Shaping a nanobody against an EthD domain

The surface this nanobody covers is made of helices and strands, where nonpolar side chains lie alongside charged ones. It belongs to an EthD domain-containing protein from Actinomycetes.

The target sequence is: MIKIVSLMSRRPGLTMDEFIAYYEEKHVPLVSRLLPFYSDYRRNFAVEGTEHRTGHMAPGRATERLFDVMTELTYESEEMYRKTVDALAGKEIGRIIAEDEARFLDRSSIRTYIVNERR

The starting nanobody is: EVQLVESGGGLVQPGGSLTLSCAASGFSIRFISMAWYRQAPGKKRELVAGVLYDGETDYMDSVKGRFTISRDNAKNSVYLQMNSLRAEDTAVYYCAADLQSALIPRRRYWGQGTLVTVSS

Backbone model:
Amino acid sequence: MIKIVSLMSRRPGLTMDEFIAYYEEKHVPLVSRLLPFYSDYRRNFAVEGTEHRTGHMAPGRATERLFDVMTELTYESEEMYRKTVDALAGKEIGRIIAEDEARFLDRSSIRTYIVNERR
Amino acid sequence: EVQLVESGGGLVQPGGSLTLSCAASGFSIRFISMAWYRQAPGKKRELVAGVLYDGETDYMDSVKGRFTISRDNAKNSVYLQMNSLRAEDTAVYYCAADLQSALIPRRRYWGQGTLVTVSS
């Protein structure tokens, strides 16, 4: 089992509502159709106003959210993960996904990691 | 298969100019950040210039004002215009592509390099 976490910001000019709508209604179905190798696919949208900005702030405290969404993907096996990697490195599926990401994500903001999940 | 092929290297006098080209195949560079790196003998590979998919550029300090990176998405190619060349610019120059997605970690691909020699 391989777990991926992606931290991303929305494309400049989108509201959070527009971003969520596109991601859930357009991008998720596209990913599910073209890259059906995941066993779990979760999108965690940052809630407005949950980052700290209080009256007793230390110098240098962040006042701006670092991401708009944290996405989790789980691949059941290394084979399923490798199928996804190969498809995205390919000319057709890779282009389609990258073009669609550019419609709602700031692609320069994407930070994706393999993670070890603990519970 | 992802491939990057550099060309345009050669021998040039100090103060001269060269244009390096990097042709990509097996993938589209349109939504990919591209870069030029260089490696002189006995030294580590260092970033020379980068261009984001949206056209934003960045340069190492020693080449600012002398080198210009550009991309041509229609030709699936990236270029490095090198002007006012100096002996210290002598290196093998490598094209790099950073394939990044929300679905997998970033993967970097390298070309095989093209030699630039600046000597009198």

Every structure and every effect on binding here comes from a computer model, and none is measured. Residues are numbered sequentially along each chain, without an antibody scheme. Each design is made from, and compared with, the best so far, called the parent sequence.

At the start, binder CDR3 residues 99 to 105 make most of the contacts, reaching both the strands and the helices of the target. CDR1 and CDR2 both meet target R107.

What happens with F31D in CDR1 and R106Y in CDR3? The pair is predicted to impair binding severely. Binder F31 rests against target A98, E99 and A102, while binder R106 has no steady partner. Trading an aromatic ring for a small acid could cost that packing, but the new complex cannot be placed reliably, and the two changes cannot be separated.

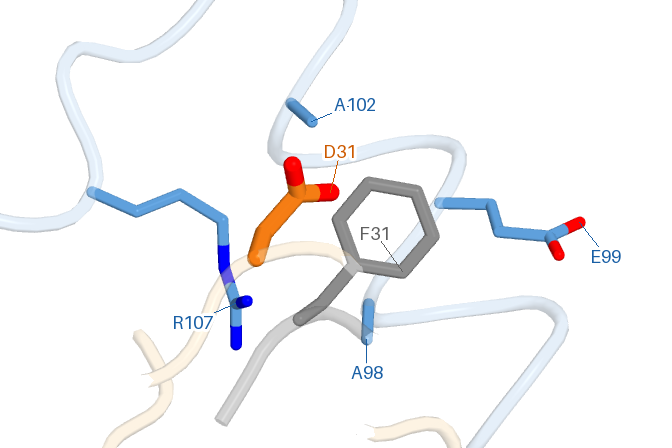
F31D is shown with the old side chain in gray, the new one in orange, and target A98, E99, A102 and R107 in blue. Throughout, dashed lines are the polar contacts of just the one model drawn; the text follows the consensus of the predictions, so the two can differ.

How does I104W in CDR3 fare? It brings a large predicted loss. Binder I104 nestles against Y81, V85 and L88 along a target helix. Tryptophan is also hydrophobic, but its rigid double ring probably needs more room than is available. With no trustworthy pose for this design, crowding remains an inference.

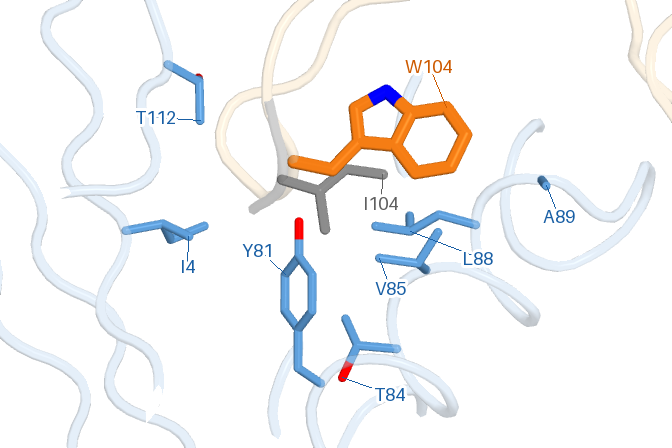
I104W is shown with target Y81, V85 and L88.

And I104F, at the same position? This is predicted to diminish binding too, though less severely. Again the binder's placement is uncertain, so we cannot say what the ring touches. The order of isoleucine, then phenylalanine, then tryptophan suggests that this helix face prefers a compact, branched side chain to an aromatic one.

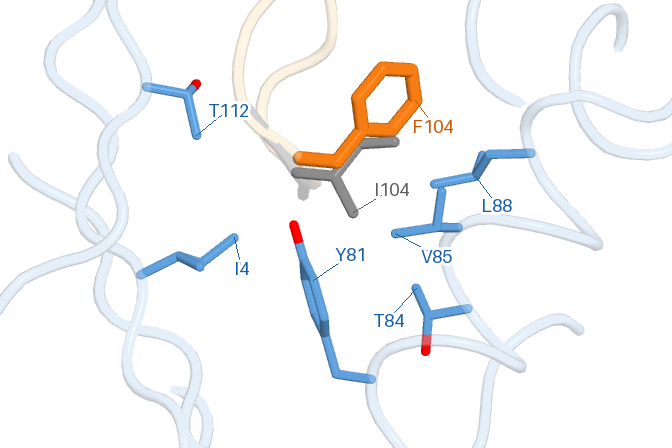
I104F appears beside target Y81, T84, V85 and L88.

What does Q100S do in CDR3? It is predicted to impair binding. Serine keeps the backbone hydrogen bond to target R107 and touches target I110, but farther along the loop, binder L103 loses its backbone bond to target Y75. Shortening one side chain may alter how the whole loop sits.

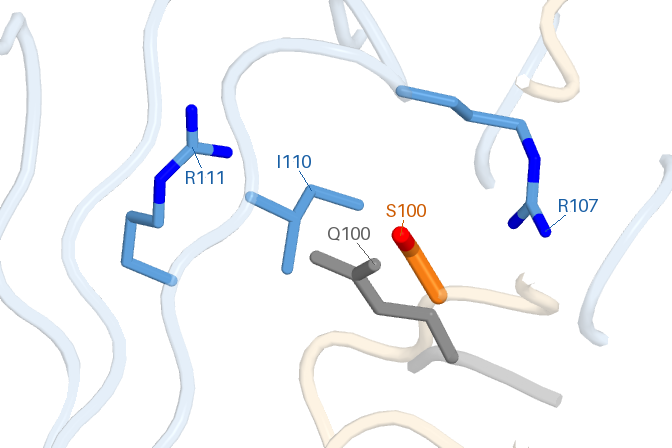
Q100S is drawn with target R107, I110 and R111.

What if S33D in CDR1 accompanies Y53F in CDR2? Predicted binding is essentially unchanged, and the parent sequence stays. Binder Y53 lies against target R107 and hydrogen-bonds to its backbone, whereas phenylalanine keeps neither contact. Position 33 has no lasting contact in either form. The tyrosine may therefore contribute little, unless S33D indirectly makes up for it.

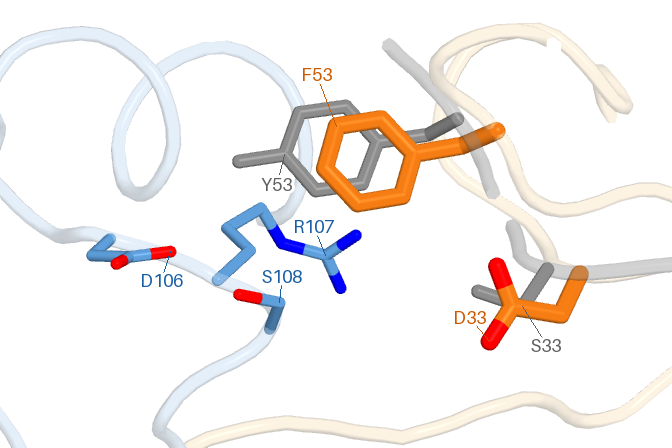
Y53F and S33D are shown with target D106, R107 and S108.

Where do Y53I and the CDR3 change L99H take us? To a predicted loss. Isoleucine only grazes target R107, and histidine gives up leucine's contact with target A89 for a glancing one with L88. Binder G26 and L103 also lose backbone hydrogen bonds, and P105 parts from target Y81. A polar ring may suit this nonpolar patch poorly, though either change could be responsible.

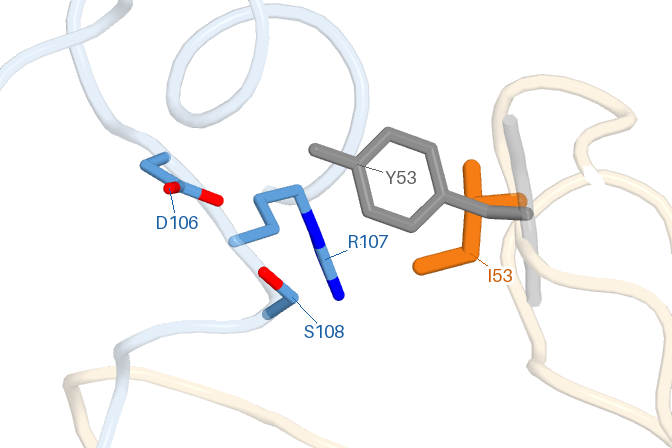
Y53I is shown near target D106, R107 and S108.

How about I29F in CDR1 with Y53E? Together they are predicted to improve binding, and both enter the parent sequence. Binder E53 replaces tyrosine's contacts with a salt bridge to target R107, pairing an acid with a positive charge.

Position 29 has no steady target contact before or after, yet its neighbours shift: binder S28 now meets target R95, while G26 loses its bond to target K91 and F31 leaves target A102. Binder L99 and I104 add contacts with target L88 and T84, respectively. The salt bridge is an attractive explanation, but F29 may contribute by reshaping CDR1.

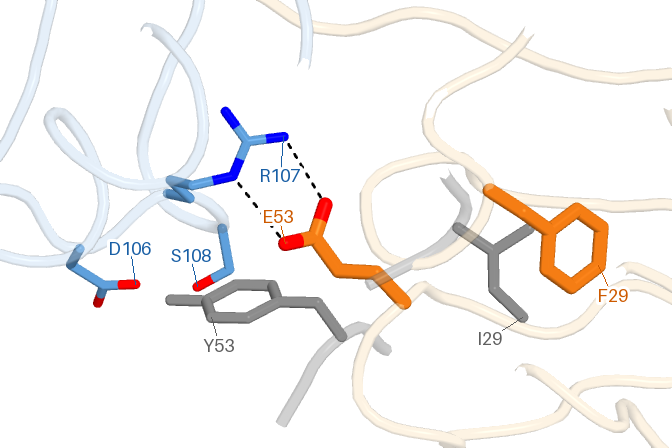
Y53E and I29F appear with target D106, R107 and S108.

What follows from E53W with A102M in CDR3? This design is predicted to diminish binding. Methionine keeps alanine's backbone bonds to target S6 and E101 and its contact with M8, and also reaches target Y23, H27 and L105. Tryptophan, however, merely brushes target R107, and binder Q100 stops packing against target I110. The added contacts may fail to repay the lost salt bridge, or may themselves reflect crowding.

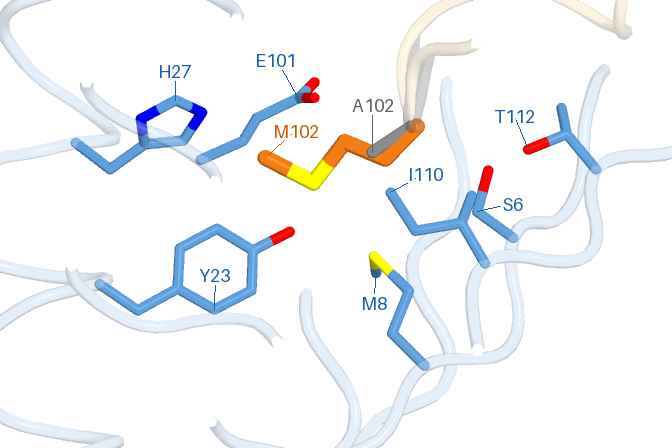
A102M is drawn among target S6, M8, Y23, H27 and E101.

Does S28A in CDR1 make a difference? Yes, it is predicted to boost binding, and it is carried forward. Both side chains lie against target R95, but with alanine, framework residue V2 regains target A89 and binder G26 recovers its backbone bond to target K91. This change stands alone, so it earns the credit. Removing the hydroxyl plausibly lets the loop settle against the helix.

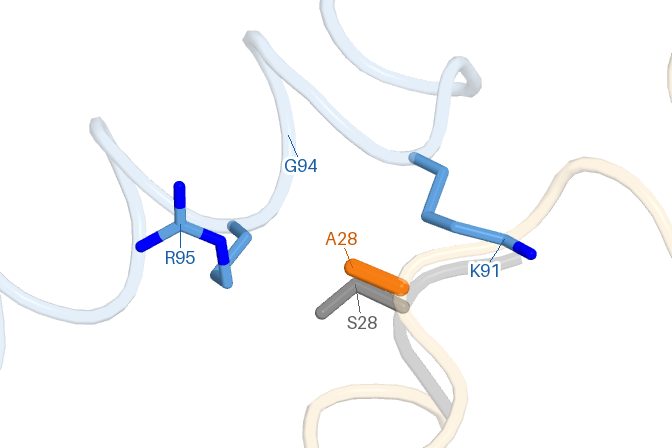
S28A is shown beside target K91, G94 and R95.

What about an acid in CDR3, with A102D? Predicted binding holds about level, so alanine stays. Aspartate preserves the backbone bonds, touches target L105 and hydrogen-bonds to target H27, but puts its negative charge near target E101. Attraction and repulsion may roughly cancel. Contacts elsewhere are traded as well, with binder F27 gaining target G94 and G26 losing target K91, among others.

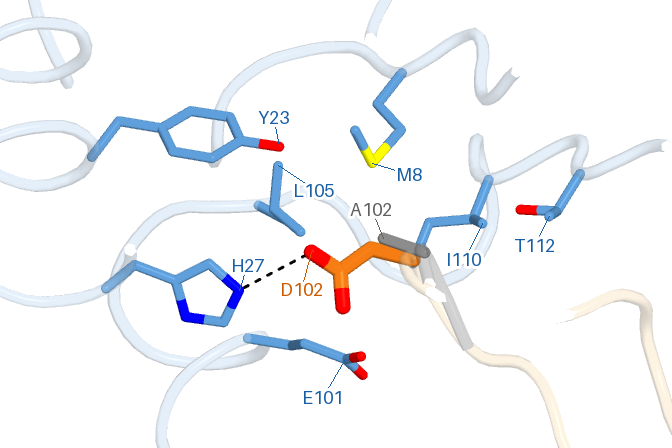
A102D appears among target M8, H27, E101 and L105.

How do the CDR3 changes S101N and Y109D work out? The predicted loss is large. Binder S101 hydrogen-bonds to target E101, and asparagine drops that link, keeping only the backbone bond to target T112. Binder Y109 lightly touches target V85 and A89, whereas aspartate finds no steady partner. Binder V2, G26 and L99 lose contacts too, and the blame cannot be divided between the changes.

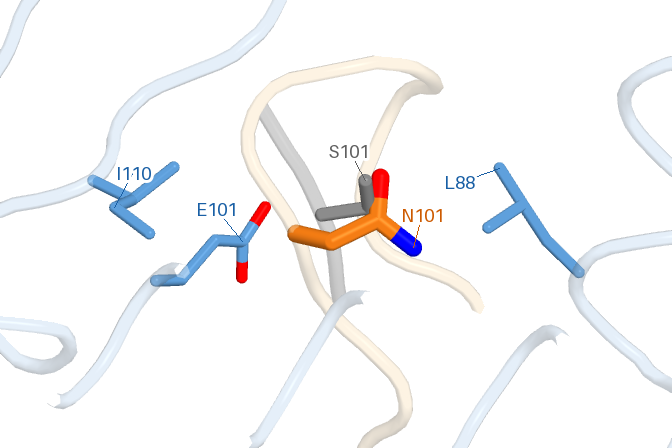
S101N is drawn with target L88, E101 and I110.

What if two alanines become valines, A28V and A102V? The combination is predicted to impair binding. Binder V28 still meets target R95, and V102 keeps its backbone bonds while adding target T71 and I110. Binder V2, though, loses target A89. Branching next to the backbone may be awkward at either site, but the contacts offer no clear explanation.

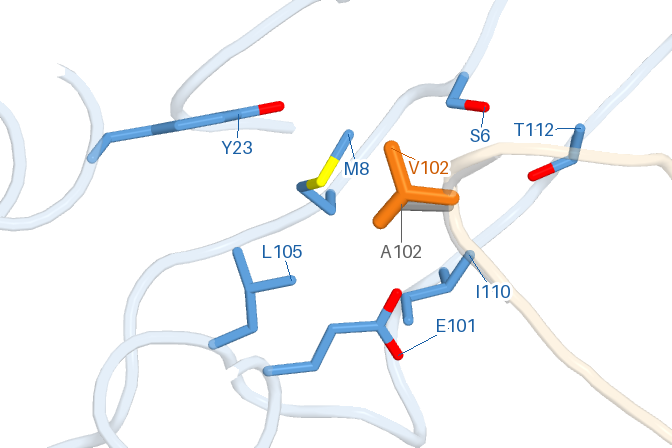
A102V is shown among target S6, M8, E101 and I110.

What does Y109L do by itself? It is predicted to diminish binding sharply. The tyrosine only skims target V85 and A89, and leucine makes no stable contact, so little disappears directly. Yet binder L99 loses target L88 and A89, and L103 loses its bond to target Y75. The tyrosine probably braces CDR3, which would also fit the earlier design containing Y109D.

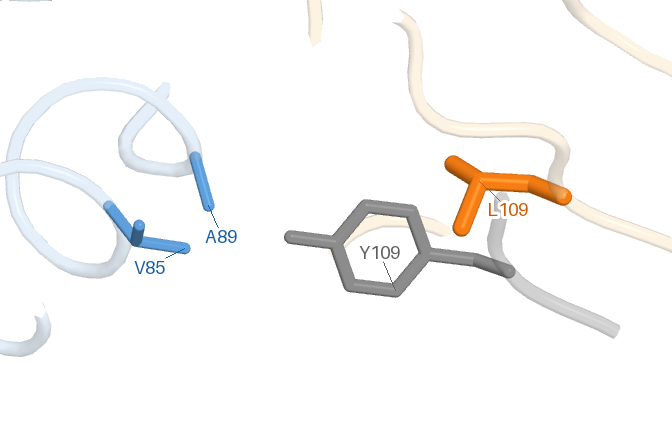
Y109L appears with target V85 and A89.

What comes of pairing A28Q with E53Y, which restores the original tyrosine? A large predicted loss. Glutamine still lies against target R95, but binder V2 leaves target A89. Tyrosine exchanges the salt bridge for a faint touch on target R107, although binder Q100 gains a backbone bond to that arginine. Both changes replace residues from earlier predicted gains, and both may matter.

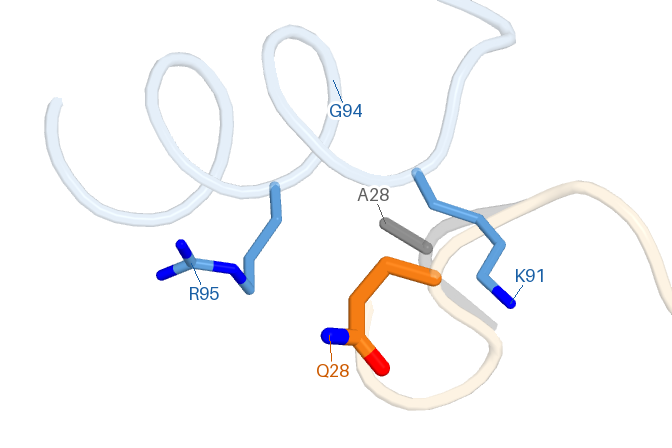
A28Q is drawn beside target K91, G94 and R95.

What happens when CDR3 takes Q100R and R107V? The result is a predicted gain, and both join the parent sequence. Binder Q100 had been hydrogen-bonding to the backbone of target I110. The longer arginine lies against I110 and bonds to the backbone of target R107, despite the like charge of target R111 nearby. At the binder's own position 107, valine keeps the contact with target V85, perhaps as a better nonpolar match. Neither change can claim the gain alone.

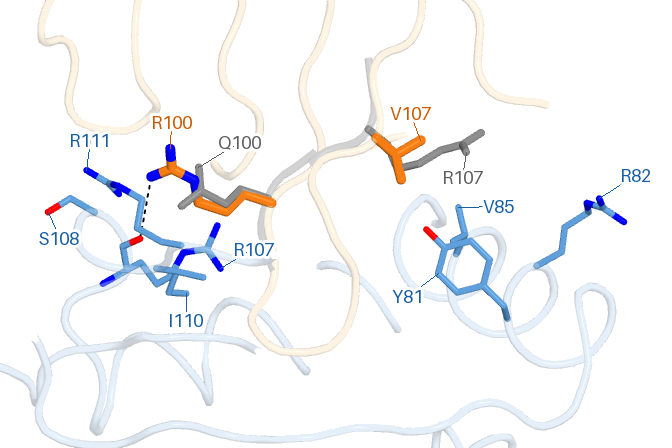
Binder changes Q100R and R107V are shown with target V85, R107, I110 and R111.

How does S101M fare on its own? It is predicted to impair binding. Methionine reaches target L88, I97 and A98 but gives up serine's hydrogen bond to target E101, and binder F31, L99 and V107 each lose a contact. A small hydroxyl that satisfies the target's acid seems worth more here than added hydrophobic bulk.

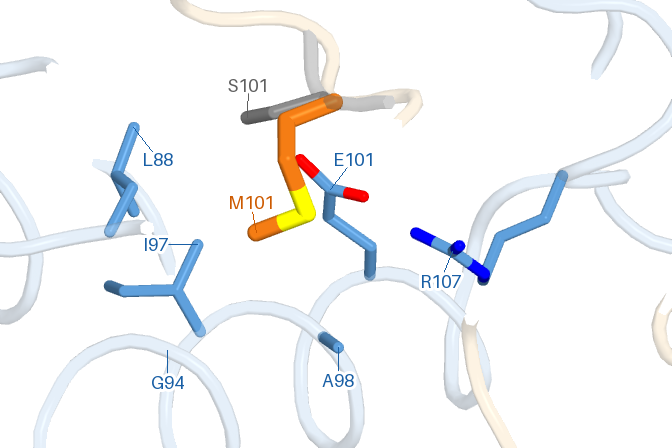
S101M appears among target L88, I97, A98 and E101.

And R100Y together with S101Q? These are predicted to diminish binding greatly. Tyrosine touches target I110 and bonds to target R107 through its own backbone, but arginine's side-chain bond is gone. Glutamine meets target L88 and, although polar, misses target E101. All three replacements of binder S101 thus lose the same bond, though R100Y may share responsibility here.

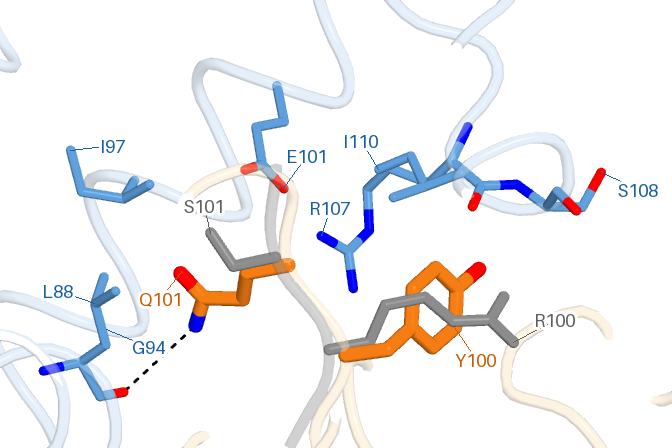
S101Q and R100Y are drawn with target L88, E101, R107 and I110.

What do we get from F31D with L103Y in CDR3? A heavy predicted loss. Binder L103 sits among target V31, L73 and L88. Tyrosine reaches more neighbours and hydrogen-bonds to target H27 and Y41, but leaves L88, while binder S101 loses its bond to target E101. Aspartate at binder position 31 keeps only target A98, shedding R95, E99 and the backbone bond to R107. The tyrosine may displace CDR3, but F31D has now appeared in two large predicted losses and is also suspect.

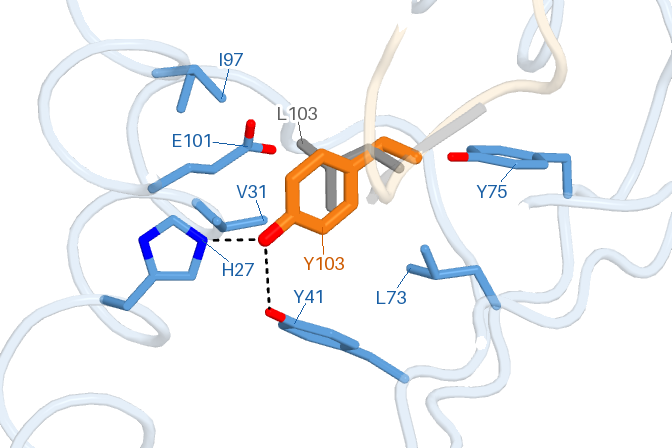
L103Y is shown among target H27, V31, Y41, L73 and Y75.

The best design overall carries S28A, I29F, Y53E, Q100R and R107V. It is predicted to improve binding greatly over the start, and its interface is modelled with confidence.

Its sequence is: EVQLVESGGGLVQPGGSLTLSCAASGFAFRFISMAWYRQAPGKKRELVAGVLEDGETDYMDSVKGRFTISRDNAKNSVYLQMNSLRAEDTAVYYCAADLRSALIPRVRYWGQGTLVTVSS

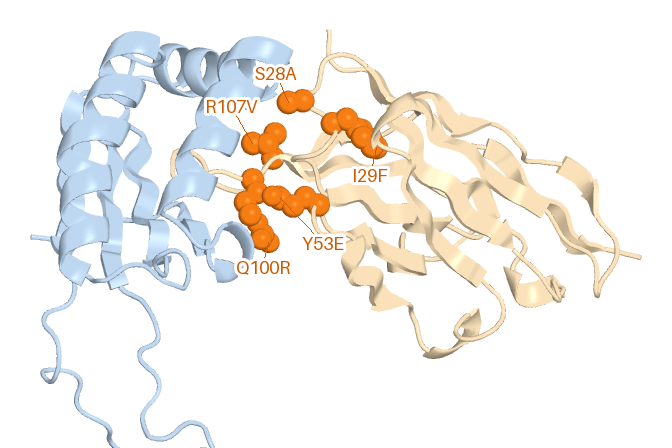
The whole final complex is shown with the target in pale blue, the binder in pale orange, and side chains that differ from the start as orange spheres.

What, then, does this target want from a binder? The predictions favor a CDR3 anchored by backbone hydrogen bonds from positions 101 to 103, with serine at 101 to bond with target E101 and compact, branched isoleucine at 104 against the helix. Binder L99, L103 and P105 supply further nonpolar contact. Alanine suffices at 102, where aspartate is tolerated, and tyrosine is favored at 109, apparently as a support.

Around that core, they favor alanine at binder position 28 and keeping phenylalanine at 31. Glutamate at 53, facing target R107, is favored in company with binder F29, as is arginine at 100 in company with valine at 107. They argue against aromatic rings at 104, larger side chains at 101 and giving up the salt bridge, and they offer no support for adding bulk at 101 to 103 merely to touch more of the target.